# Nanobody design against a Chloroflexota phage tail protein

The starting design is a 114-residue nanobody (VHH) that sits across several strands and neighbouring loops of its target, a phage tail protein from a Chloroflexota bacterium. All structures and binding outcomes here are computational predictions, and none has been measured.

Target sequence, possibly a single domain: MAFVDGNGSRFRIADVNGVARDLSAFITEVRGLPGARSLYEVTALGDSGARFNPSVDAVEFTLRGIYDDTTSAGVDVVLGALRYHTSPVVFEYAPSGFAASKPRYTGECWVRSYELASRAGGPVSWQATLQVEGVTTRIVGT

Starting nanobody, numbered sequentially: QVQLQESGGGLVQAGGSLRLSCAASGSITSNDNMGWYRQAPGKQREFVAISTPRSVMYAGSVKGRFTISRDNAKNTVYLQMNSLEPEDTAVYYCNVQNNGRDYWGQGTQVTVSA

In CDR2, binder T52, R54 and S55 gather around target E108, with R54 forming salt bridges to both E108 and E133. Binder M57 rests against target A14, A20 and V90, while Y58 pairs backbone to backbone with target G18 and A20. CDR3 lies along the target's C-terminal stretch near I139, and framework K63 reaches target N17 and V19.

## 1. R54->G and R101->K

This candidate is expected to hurt binding severely and is set aside. Binder R54 in CDR2 pairs with target E108 and E133 and leans on P88, whereas R101 in CDR3 only grazes target I139 and V140. The variant cannot be placed reliably. Removing the salt bridges is a likelier cause than the conservative lysine swap, though the edits are not tested separately.

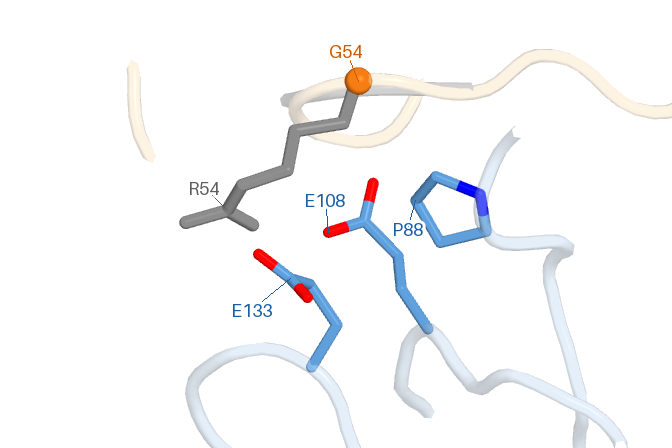
R54->G laid onto the earlier pose near target P88, E108 and E133, with the old side chain gray, the new one orange and target residues blue. These views use one predicted model apiece and draw its polar contacts as dashes; the discussion ignores those that don't recur across predictions.

## 2. G100->R and D102->S

These CDR3 edits are predicted to improve binding, and the candidate becomes the working design. Binder G100 loses its backbone pairing with target V140, and the new arginine just brushes R138. Serine at 102 gives up the salt bridge to target R104 and the contact with G141, keeping a light touch on I139. With these contacts lost, the interface offers no clear explanation for the gain.

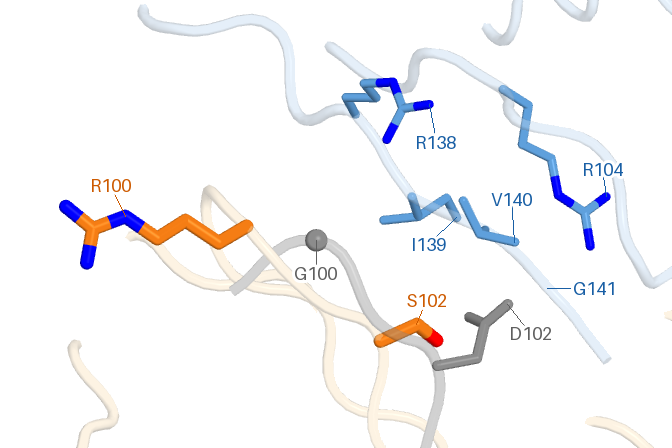
G100->R and D102->S beside target R104 and R138 through G141.

## 3. T52->G and Q97->G

The predicted effect is positive, and both glycines carry forward. In CDR2, position 52 loses its hydrogen bond to target E108 and most of its contact with V90. In CDR3, position 97 trades side-chain contact with target I139 for a backbone hydrogen bond to T137. Binder N33 gains hydrogen bonds to target V135 and T137, and F47 meets target A20, although K63 eases away from target N17. Smaller side chains may let the nanobody settle more closely.

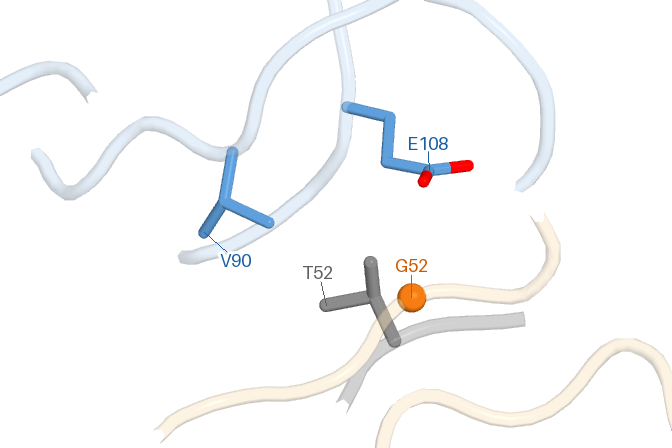
T52->G next to target V90 and E108.

## 4. P53->N and S55->L

This pair is expected to reduce affinity sharply, so the working design stands. Binder P53 only skims target E108, but S55 hydrogen-bonds to E108 and to the P88 backbone. No dependable pose emerges. Leucine lacks the serine hydroxyl, and replacing proline may also loosen CDR2.

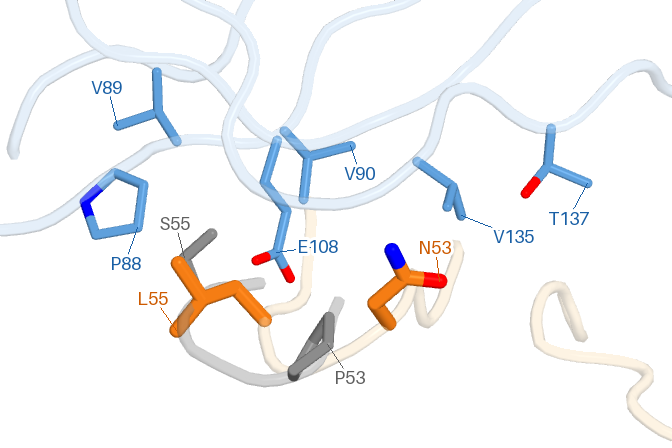
P53->N and S55->L with target P88, V89, V90 and E108.

## 5. G97->R and N99->D

Binding is predicted to be greatly impaired, and neither CDR3 edit is kept. Arginine at 97 lies against target T137 but loses the glycine's backbone hydrogen bond to it, while aspartate at 99 drops the asparagine's contact with target V135. Binder N98 also loses its bond to T137, and N33 exchanges its bonds to V135 and T137 for one to target T106. The added bulk and charge may unsettle the loop's fit.

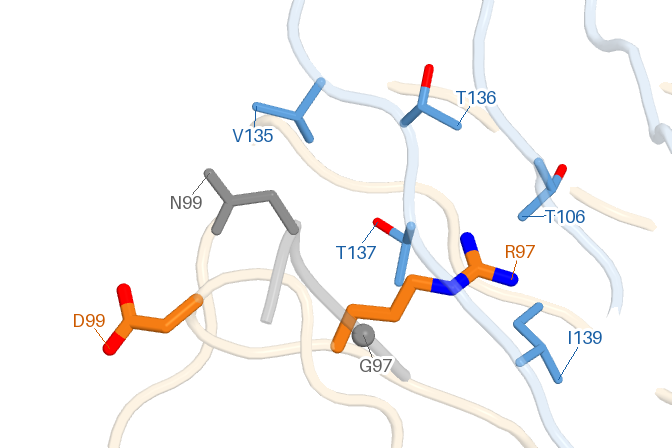
G97->R and N99->D near target T106, V135 and T137.

## 6. S55->L and S102->D

The predicted effect is strongly negative, and the candidate is dropped. Binder S55 normally bonds to target P88 and E108, while S102 touches target I139 and bonds to the R138 backbone. The variant's position is uncertain. Since the starting design accommodates D102, suspicion falls mainly on the leucine.

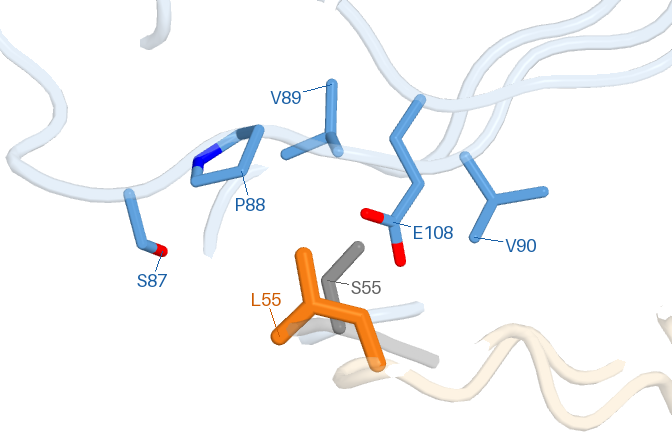
S55->L beside target S87 through V90 and E108.

## 7. N33->Q and M57->W

These edits are expected to hurt badly and are discarded. Binder N33 in CDR1 hydrogen-bonds to target V135 and T137, and M57 spreads over target R12, I13, A14, A20 and V90. The variant has no trustworthy pose. Rigid tryptophan may not fit where flexible methionine does, or the longer glutamine may misplace its amide.

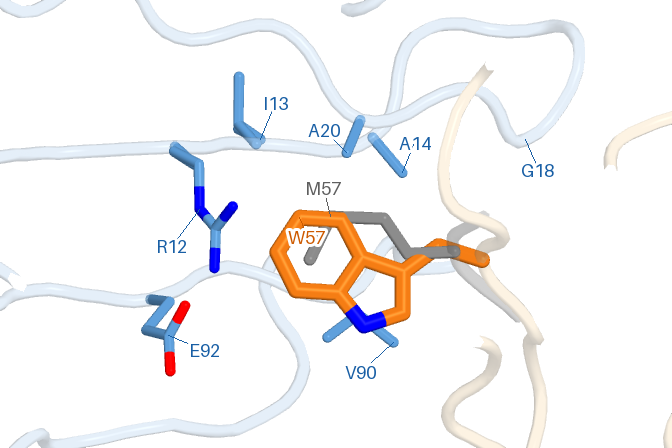
M57->W among target R12, I13, A14, A20 and V90.

## 8. G52->L and S55->L

A large loss of affinity is predicted, leaving the working design unchanged. Binder G52 sits lightly by target V90 and E108, close to the hydrogen bonds made by S55. The variant cannot be positioned with any certainty. Two leucines could crowd this turn, but every candidate so far with L55 fares similarly, so the role of L52 is unclear.

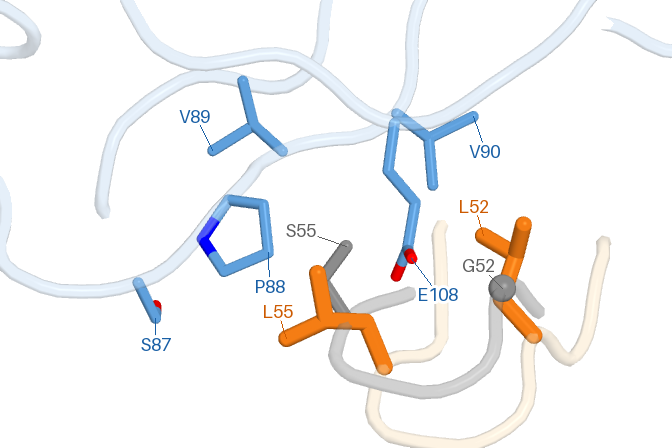
G52->L and S55->L around target P88, V90 and E108.

## 9. N31->I and N33->L

This CDR1 pair is expected to enhance affinity and gives the new working design. Leucine at 33 replaces hydrogen bonds to target V135 and T137 with packing against T106, G107 and T137. Position 31 loses its faint contact with V135. Binder D32 now meets V135 and I50 meets T106, while N95 leaves target I139 and G97 loses its bond to T137. Covering the threonine methyl groups and exposed glycine plausibly outweighs those losses, although I31 could contribute indirectly.

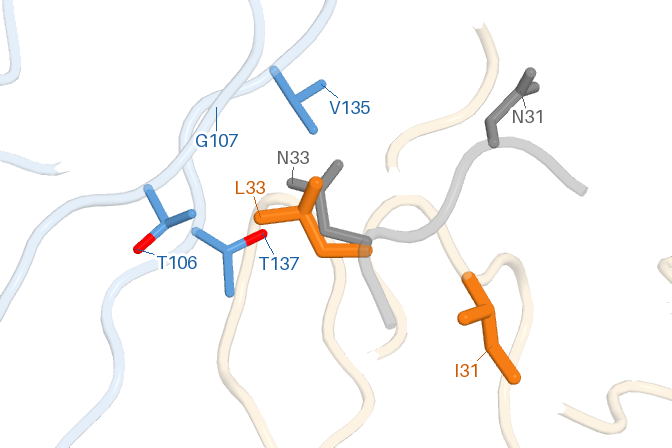
N31->I and N33->L by target T106, G107, V135 and T137.

## 10. T29->Y and V56->A

The predicted effect is roughly neutral, and the edits are not adopted. Position 29 in CDR1 makes no lasting target contact with either side chain. Position 56 in CDR2 skims target A14, G18 and V90 both before and after. Neither appears to carry much of the interface.

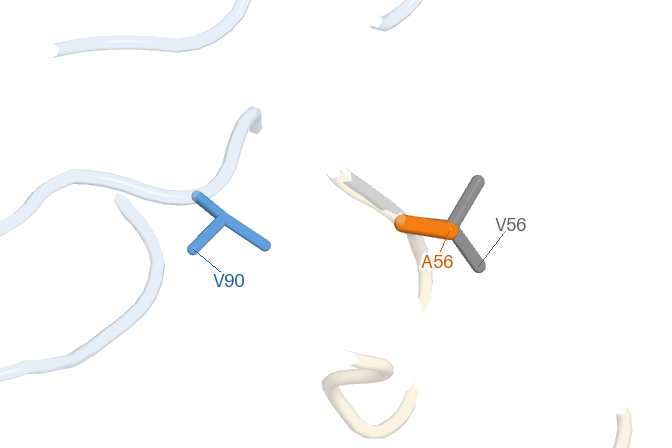
V56->A near target V90.

## 11. L33->I and S102->G

Binding is expected to stay about the same, so the working design remains. Isoleucine at 33 keeps target T106 but loses G107 and T137. Glycine at 102 swaps contact with target I139 for backbone pairing with R138. Binder Y37 and I50 pick up target E92, and N95 regains I139, so gains and losses may cancel.

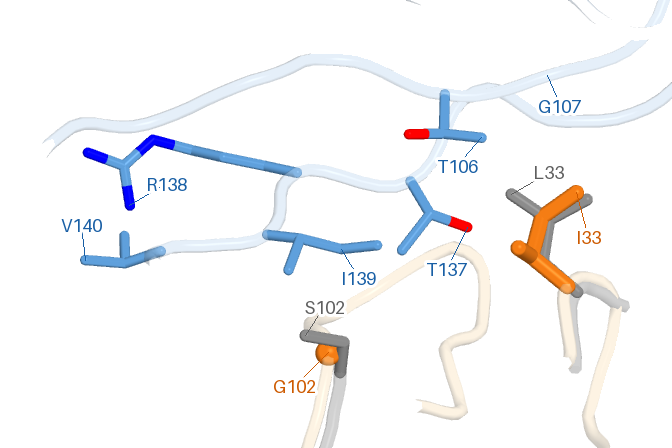
L33->I and S102->G with target T106, G107, T137, R138 and I139.

## 12. S55->E and N99->R

This candidate is predicted to impair binding heavily and is rejected. The pose shifts, and neither new residue holds a stable contact. Position 55 loses target P88 and E108, and position 99 loses V135. Binder F47 also leaves target A20, and N98 no longer bonds to T137. Repulsion between the new glutamate and target E108 is one possible cause.

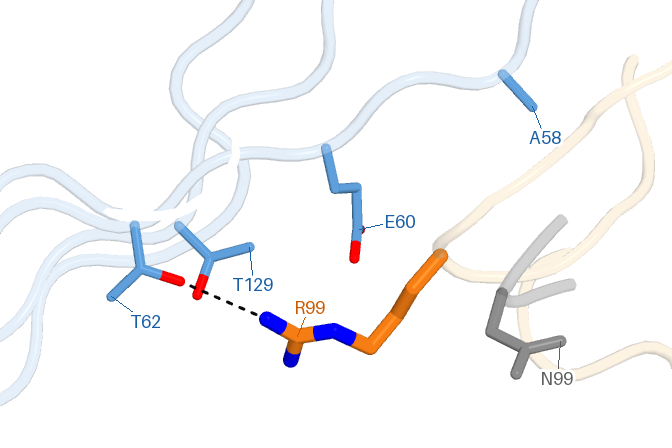
N99->R, with the old binder laid onto the new pose, and target A58, E60, T62 and T129.

## 13. I50->F and G97->P

The predicted effect is negative, and the working design is retained. At CDR2 position 50, phenylalanine abandons target V90 and T106 for I139. Proline turns the glancing contact at 97 into packing with target T137 and I139. Binder Y37 gains a bond to target R104, and N99 engages T137 and R138. However, binder L33, F47 and P53 lose target T137, A20 and E108, respectively, which suggests that the new contacts cost a better overall fit.

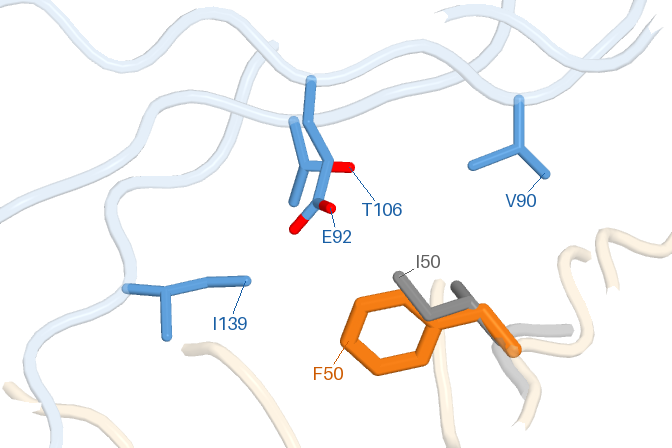
I50->F amid target V90, E92, T106 and I139.

## 14. L33->R and S55->D

Affinity is expected to fall steeply, and the pair is not kept. Arginine at 33 still reaches target T106 and T137, exchanging G107 for I139. Aspartate at 55 lies against target P88, V89 and V90 and bonds to the V90 backbone, but of the serine's bonds only the one from its backbone to E108 survives. Binder I50 loses target T106. Partly burying the new charges, one beside acidic E108, may be costly.

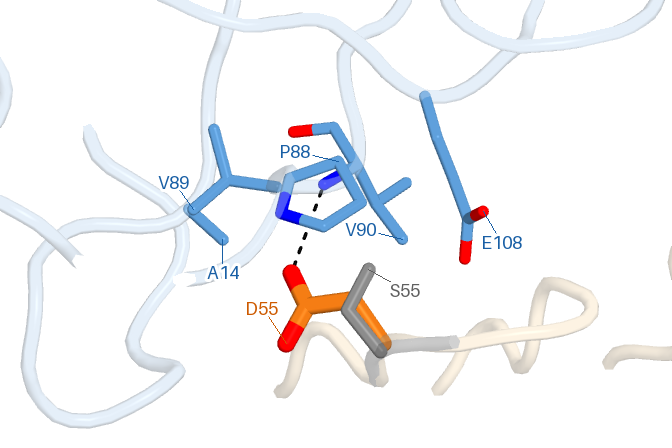
S55->D with target P88, V89, V90 and E108.

## 15. S55->V and Y58->L

These CDR2 edits are expected to hurt and are left out. Valine at 55 touches target P88, V89 and E108 and keeps the backbone bond to E108, but loses the hydroxyl's hydrogen bonds. Leucine at 58 preserves the backbone pairing with target G18 and A20, while binder I50 loses target T106. The missing hydroxyl is the more evident explanation.

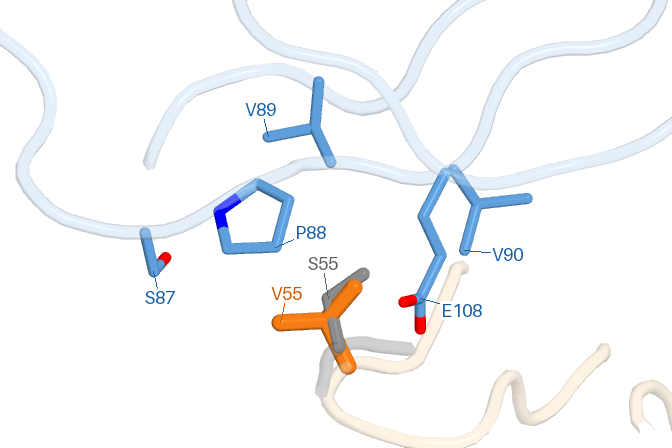
S55->V beside target P88, V89 and E108.

## The resulting design

The best design is candidate 9, carrying N31->I, N33->L, T52->G, Q97->G, G100->R and D102->S. It is predicted to bind far better than the start, with a confidently modelled interface.

Its sequence: QVQLQESGGGLVQAGGSLRLSCAASGSITSIDLMGWYRQAPGKQREFVAISGPRSVMYAGSVKGRFTISRDNAKNTVYLQMNSLEPEDTAVYYCNVGNNRRSYWGQGTQVTVSA

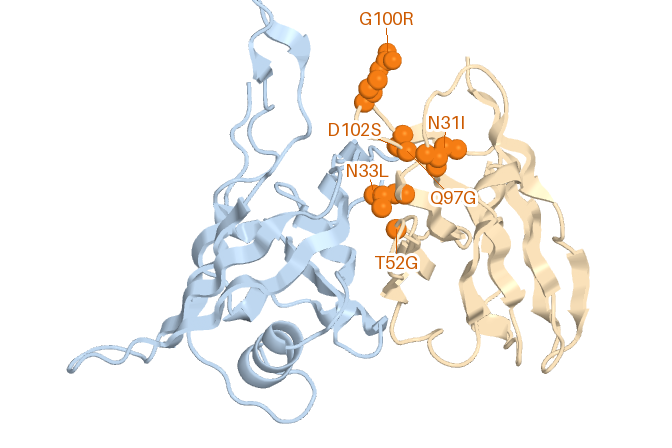
The whole final complex, with the target pale blue, the binder pale orange and side chains that differ from the start as orange spheres.

## What this target wants

The predictions favor a polar CDR2 anchor flanked by nonpolar packing. Every edit comes paired with another, so preferences at single positions are inferences.

At the anchor, keep binder R54 opposite target E133 and a small hydroxyl side chain at 55 for target P88 and E108. Candidates with leucine, valine, aspartate or glutamate at 55 all fare worse.

Around it, the models favor aliphatic side chains: leucine or isoleucine at binder 33 over target T106, isoleucine at 50 against V90 and T106, and methionine at 57 against I13, A14, A20 and V90. Preserve the backbone pairing of binder 58 with target G18 and A20, and the bond from binder N98 to target T137. Framework R45, F47, K63 and W104 supply further contacts.

Glycine appears to suit binder 52 and 97, while 29, 56 and 102 tolerate some change. Avoid added bulk at 50, 52, 57 and 97, and new charges at 33, 55 and 99.